The starting design is a helical minibinder of 80 residues that rests mainly through its second and fourth helices on the target, a methylated-DNA-[protein]-cysteine S-methyltransferase DNA binding domain-containing protein from Chloroflexota. All structures and binding effects described here are computed, and none is measured.

Target sequence: MAKSRSDEQLTYDVFDTDMGWVAIVGGDQGIVRASLPEATPETALDFVQPEVSMAIHSPDEYVDARMLIAAYCAGEAVDLTNIPIDTRDATPFTRNAWEACRSIPAGETRSYGWLAEQAGNVKAARGAGQAMARNKLALLVPCHRVVSSTGALHGFGGAGLPLKSRLLGMEANR

Starting binder sequence: SSEKEKVEEYAKKNPEFKKYVEMFKEFVDDEELFIKMGGHFLRRAIEVGGDDKKIEEIAHEIIDKVIKAPDEELNKLFDN

Predicted starting complex, target first:
Amino acid sequence: MAKSRSDEQLTYDVFDTDMGWVAIVGGDQGIVRASLPEATPETALDFVQPEVSMAIHSPDEYVDARMLIAAYCAGEAVDLTNIPIDTRDATPFTRNAWEACRSIPAGETRSYGWLAEQAGNVKAARGAGQAMARNKLALLVPCHRVVSSTGALHGFGGAGLPLKSRLLGMEANR
Amino acid sequence: SSEKEKVEEYAKKNPEFKKYVEMFKEFVDDEELFIKMGGHFLRRAIEVGGDDKKIEEIAHEIIDKVIKAPDEELNKLFDN
């Protein structure tokens, strides 16, 4: 089925928030890519490549998602799990890990071991780490809420750790 | 091993370093790989003079390599 999705017309929006620019790309069943907040619209769009290069700019399709994400980035207590996502291209383990990650409430954290157990393999903490590092749906799959069992932060790239700390701090203050 | 002991001694004196050594245990069951990771991490920590921010950056580079490597390449990852 991954190849049948390649015929699907993707659409996108890119918009400013209090934390920076966010880009989202979606198809018939939901959002397939979402960026972290970035300094410019260009850097947000780069994060959602290659999907955005095959997508039509269609902001009217994303009014609700944009409003929820912008409210979240402004520090409001909103539930981003209401935004449909499409994880058909992920492996079963990765999809389960992303779904479990989405279940972590804002203001809380869980360990990589917990995530691996939820995804169906208690001994797969490295696999859970891989699933978080491969997160294509920033903010919608809140990988910033997954930390080591000692509480140490683990980023998804060098630039991600300061943002991870900021997101956790923002959520704890609500 | 002598390298394992050096890592443990440094960790006793350096809480930020210790935090990430403990994090490594979460991702790696293989004692030989863990010792190699610790040794590599220690050498890099000494090069940056124990600076907590640089230690954090180094730890994340090491974890990223471990997460991204295929299972069959793990034991060779820090050979050098």
């Amino acid at each position: 089925m991954a190849k049948s999705r390649s015929d699907e017309q993707l659409t996108y929006d890119v918009f400013d928030t209090d934390m920076g620019w966010v880009a989202i790309v979606g198809g018939d069943q939901g959002i397939v890519r979402a960026s972290l907040p970035e300094a410019t619209p260009e850097t947000a769009l780069d994060f959602v490549q290659p999907e955005v290069s095959m997508a039509i700019h269609s902001p009217d399709e994303y009014v609700d998602a944009r409003m929820l994400i912008a409210a979240y980035c402004a520090g409001e207590a909103v539930d981003l799990t209401n935004i449909p996502i499409d994880t058909r291209d992920a492996t079963p383990f990765t999809r389960n890990a992303w779904e479990a990650c989405r279940s972590i409430p804002a203001g809380e954290t869980r360990s990589y071991g917990w995530l691996a157990e939820q995804a169906g393999n208690v001994k797969a903490a490295r696999g859970a780490g891989q699933a978080m590092a491969r997160n294509k749906l920033a903010l919608l799959v809140p990988c910033h809420r997954v930390v080591s069992s000692t509480g140490a932060l683990h980023g998804f790239g060098g630039a991600g750790l300061p943002l991870k700390s900021r997101l956790l701090g923002m959520e704890a203050n609500r | 091993s002598s390298e394992k002991e050096k890592v443990e001694e440094y960790a006793k004196k350096n809480p930020e370093f210790k935090k990430y050594v403990e994090m490594f245990k979460e991702f790696v069951d293989d004692e030989e790989l863990f010792i190699k990771m610790g040794g590599h991490f220690l050498r890099r920590a000494i090069e940056v003079g124990g600076d907590d921010k640089k230690i954090e950056e180094i730890a994340h580079e090491i974890i990223d390599k471990v997460i991204k490597a295929p299972d069959e390449e793990l034991n060779k990852l820090f050979d050098n």

On the binder's second helix, K19 and M23 lie against the target loop that runs from S148 to G158, E26 hydrogen bonds to the target backbone, and F27 covers target Y112 and A125. On the fourth helix, H60 and I63 meet target H154, while binder V66, A69, D71 and L74 gather around target R126. Each round mutates the best design so far, called the baseline.

Round 1 changes Y to S at position 20 and E to N at position 26, and the variant ranks worse. In the baseline, Y20 only grazes target A152 and L153, whereas E26 bonds to the backbone of target Y112, G113 and S149. The variant cannot be placed reliably, but a shorter, neutral asparagine would plausibly struggle to keep those bonds.

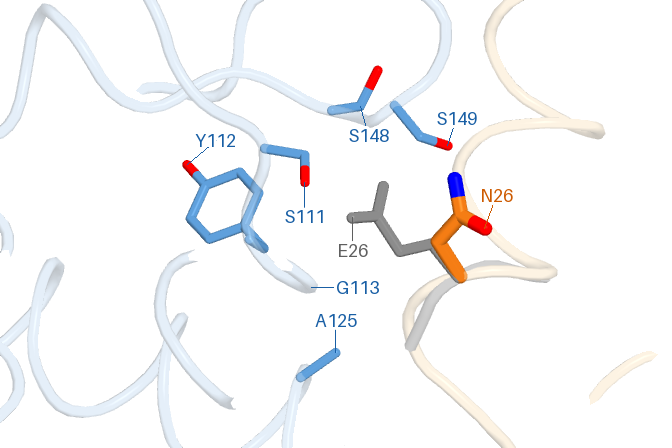
E to N at position 26, overlaid on the baseline pose near target Y112, G113 and S149, with the old side chain gray, the new one orange and target residues blue. In every panel, a dashed line is a polar contact in that particular model; some don't hold up in repeat predictions, and the text doesn't count them.

Round 2 changes M to F at position 23 and F to L at position 27, which is predicted to improve binding greatly. F23 keeps the methionine's contacts with target S148 and H154 and adds Y112 and A152. L27 gives up the old ring's packing on target Y112 and A125, and its backbone bonds to that of R126. Binder E22 also gains contact with target T150, and E26 gains a bond to S149. An aromatic ring seems to fill the space between target Y112 and the loop better from position 23. Both mutations enter the baseline.

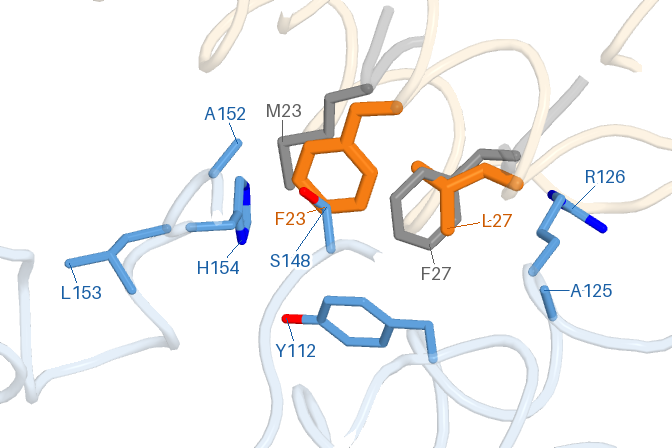
M to F at position 23 and F to L at position 27, with target Y112, A125, R126, S148, A152 and H154.

In round 3, E to M at position 26 accompanies I to N at position 63. The pair ranks far worse and is dropped. No dependable pose emerges, but methionine cannot replace the carboxylate's hydrogen bonds, and asparagine puts a polar group where I63 lay against target H154. Either loss could matter.

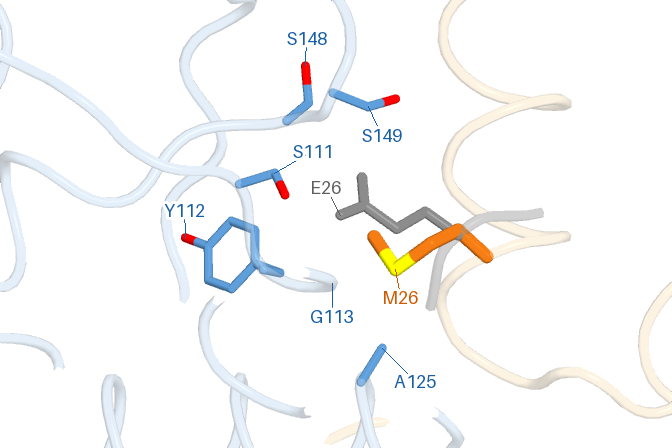
E to M at position 26, beside target Y112, G113 and S149.

Round 4 combines D to S at position 64 with L to W at position 74 and is predicted to impair binding severely. D64 hydrogen bonds to target H154, which the shorter serine hardly reaches. W74 rests on target R126 as leucine did, so the lost bond is the more visible cost, although the indole may also fit poorly.

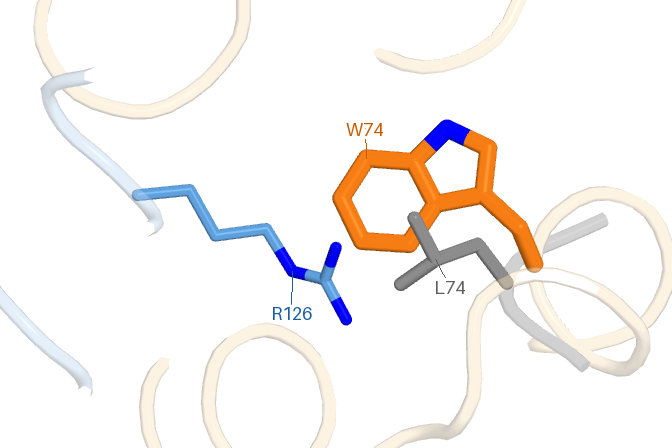
L to W at position 74, beside target R126.

With F to V at position 23 and L to Q at position 74, round 5 ranks far worse. The small valine retains target S148 and H154 but loses Y112 and A152, and binder E22 leaves target T150. Q74 adds a hydrogen bond to target R126, which evidently does not rescue the pair.

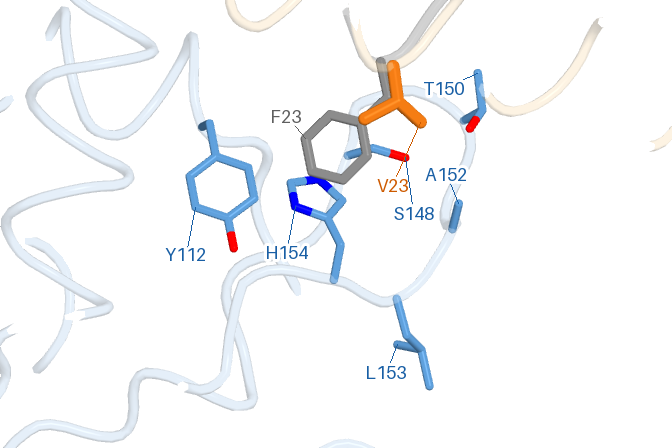
F to V at position 23, among target Y112, S148, A152 and H154.

Round 6 introduces V to Q at position 66 and L to Y at position 74, and predicted binding is sharply impaired. Both original side chains lie against target R126, and the variant has no trustworthy placement. Compact hydrocarbon groups may suit the arginine's aliphatic stem better than these larger, more polar ones.

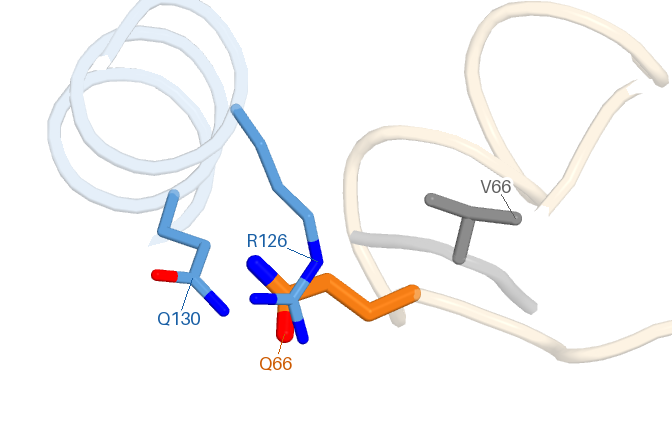
V to Q at position 66, overlaid on the baseline pose near target R126 and Q130.

Round 7 changes E to Y at position 26 and H to N at position 60. It ranks far worse, leaving the round 2 baseline in place. There, H60 bonds to the backbone of target L153 and touches H154 and L161. The variant's contacts are uncertain, but a bulky tyrosine is unlikely to reproduce the backbone bonds that E26 makes.

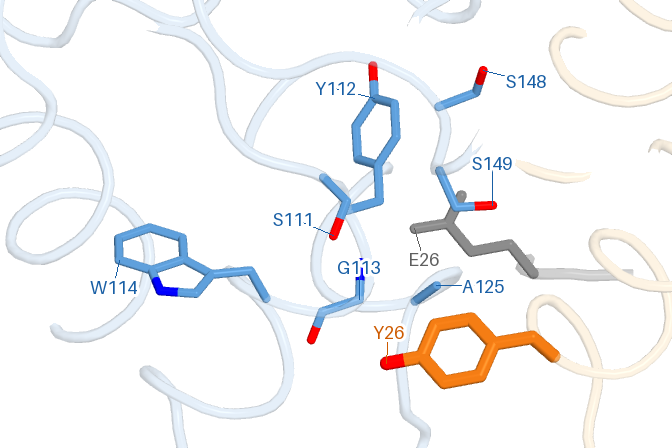
E to Y at position 26, near target Y112, G113, W114 and S149.

Round 8 pairs E to L at position 57 with H to N at position 60, and the result ranks better. Like histidine, N60 bonds to the backbone of target L153 and touches H154, but it trades contact with L161 for a bond to the G155 backbone. Binder Y20 now also bonds to the backbone of target L153, and E56 reaches target L161. Position 57 makes no persistent contact before or after, so the amide's fit to the loop is the likelier explanation. This also points to the tyrosine as the problem in round 7. Both mutations are kept.

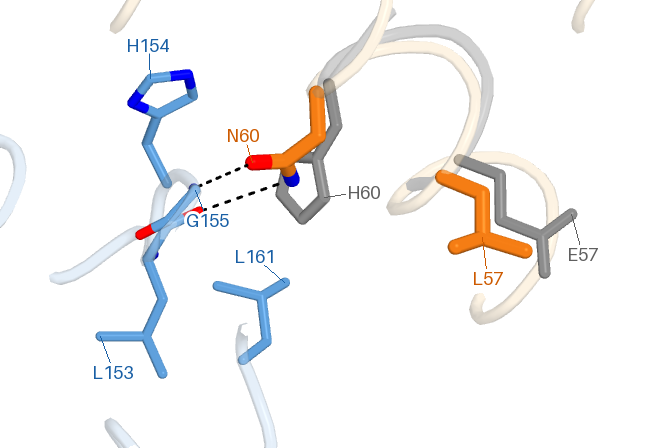
H to N at position 60 and E to L at position 57, with target L153, H154, G155 and L161.

In round 9, A to F at position 69 and L to M at position 74 are together predicted to impair binding greatly. Position 69 keeps its backbone bond to target R126, position 74 still lies against that arginine, and further contacts appear elsewhere. The contacts do not explain this result.

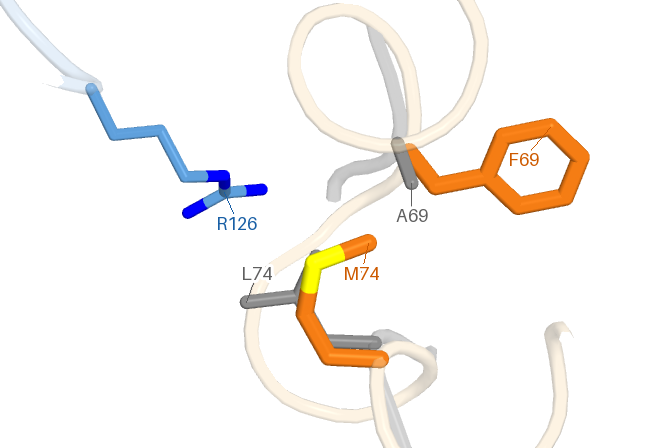
A to F at position 69 and L to M at position 74, around target R126.

Round 10 changes E to M at position 16 and K to M at position 19, and is predicted to improve binding. Neither residue at position 16 engages the target consistently. M19 preserves the lysine's contact with target A152 and adds a backbone hydrogen bond to T150, while binder Y20 and N60 settle against target L153 and L161, respectively. An uncharged side chain may sit more easily on this part of the loop. The variant becomes the baseline.

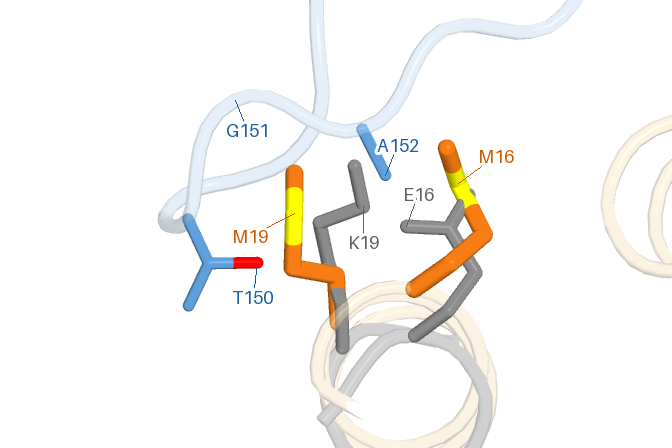
K to M at position 19 and E to M at position 16, with target T150, G151 and A152.

Round 11, with A to Q at position 69 and E to G at position 73, ranks about level with the baseline and is not adopted. Position 69 bonds to target R126 through its backbone, which glutamine preserves, and position 73 has no lasting contact in either form.

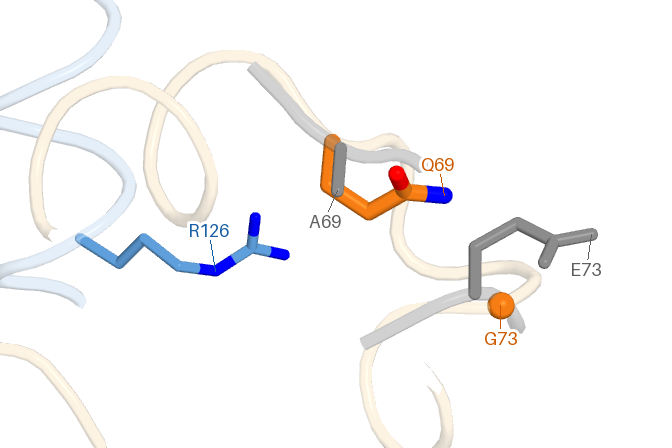
A to Q at position 69 and E to G at position 73, with target R126.

Round 12 joins H to N at position 40 with A to Q at position 69. Predicted binding is essentially unchanged, and the baseline stands. Position 40, on the third helix, forms no stable contact either way, and the backbone bond to target R126 again survives.

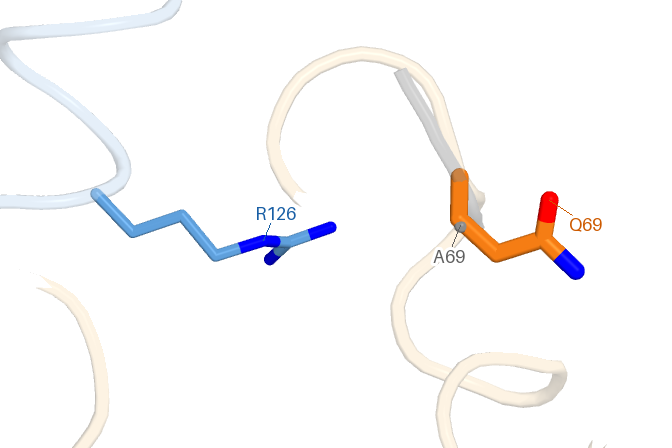
A to Q at position 69, beside target R126.

Round 13 changes F to M at position 23 and L to F at position 27, reversing round 2, and ranks far worse. F27 touches target Y112, A125 and R126, where leucine touched only A125. However, M23 loses target Y112, E26 loses its bond to that residue's backbone, and binder Y20 and E22 lose packing on the loop. The position of the ring again appears to matter more than its mere presence.

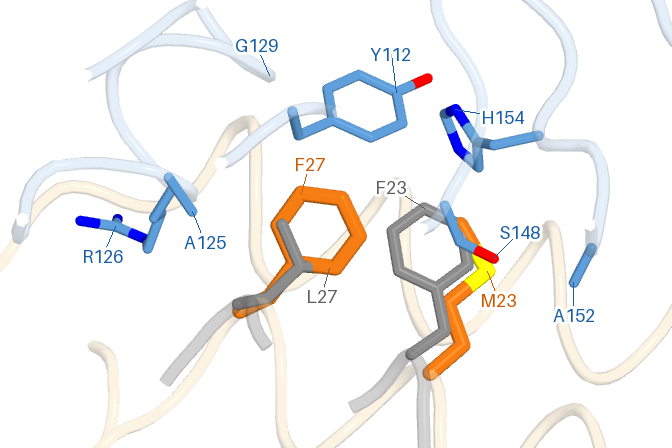
F to M at position 23 and L to F at position 27, with target Y112, A125, R126, S148, A152 and H154.

In round 14, A to Q at position 69 and K to G at position 76 leave the ranking much the same, and neither is retained. Q69 maintains the backbone bond to target R126, and neither lysine nor glycine at position 76 holds a target contact.

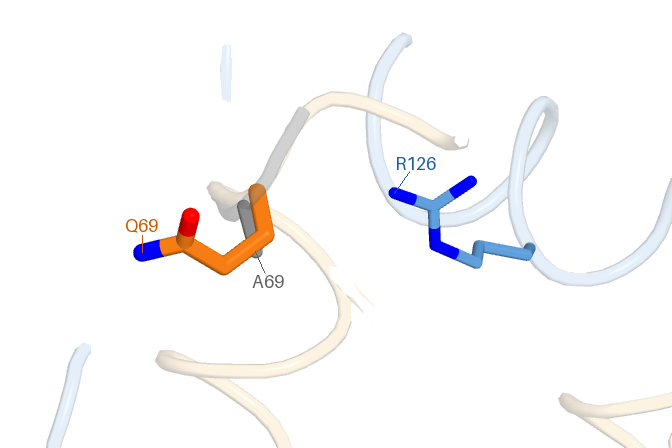
A to Q at position 69, shown with target R126.

Round 15 changes Y to R at position 20 and N to Y at position 60, which is predicted to impair binding heavily. R20 merely brushes target A152 and L153, losing the tyrosine's packing and its bond to the L153 backbone. Y60 still touches target H154 and L161 but lacks the bonds to L153 and G155, and binder D64 loses its bond to H154. Disruption of this network along the loop probably accounts for the decline.

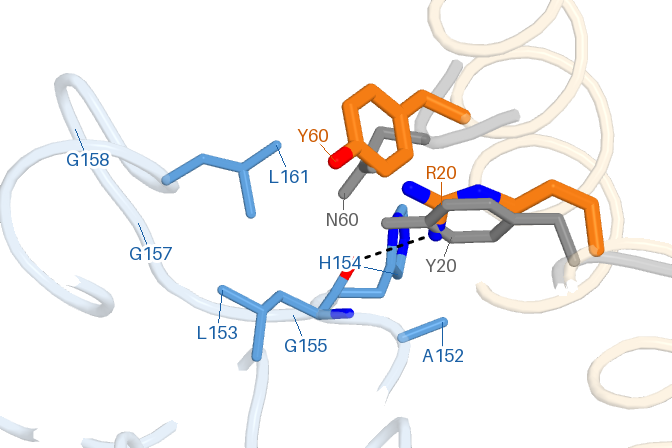
N to Y at position 60 and Y to R at position 20, with target A152, L153, H154, G155 and L161.

The best design overall is therefore the round 10 baseline, which carries the mutations of rounds 2, 8 and 10. It ranks far better than the starting design, and its interface is predicted with confidence.

Final binder sequence: SSEKEKVEEYAKKNPMFKMYVEFFKELVDDEELFIKMGGHFLRRAIEVGGDDKKIELIANEIIDKVIKAPDEELNKLFDN

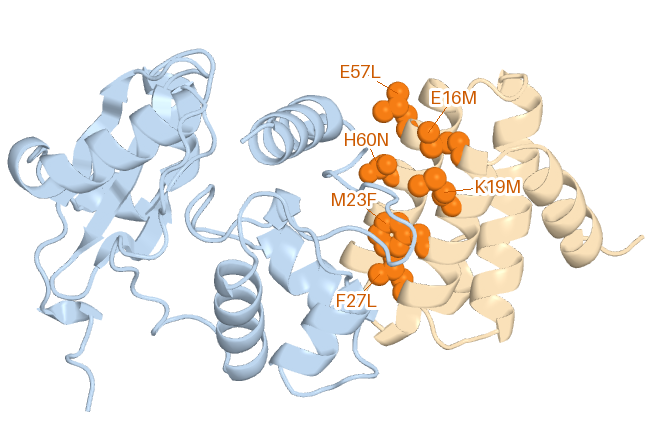
The final complex, with the target pale blue, the binder pale orange and side chains that differ from the start as orange spheres.

Against this target, the predictions favor a binder that hydrogen bonds to exposed backbone and packs closely beside it. E26 supplies a carboxylate to target Y112, G113 and S149, N60 a small amide to L153 and G155, and Y20 a further bond to L153, while D64 engages target H154. The preferred packing places an aromatic ring at binder position 23, leucine at 27 and methionine at 19. M16 and L57 are carried along without separate evidence of benefit, although L57 touches target G158 in the final model. Around target R126, the favored arrangement keeps V66, L74 and the salt bridge from D71.

Because mutations always come in pairs, these individual preferences remain inferences. Glutamine at binder position 69 and the substitutions tried at 40, 73 and 76 appear neutral. The predictions argue against replacing E26 or L74, shortening D64, removing the ring from position 23, or giving up the hydrogen bonds at positions 20 and 60.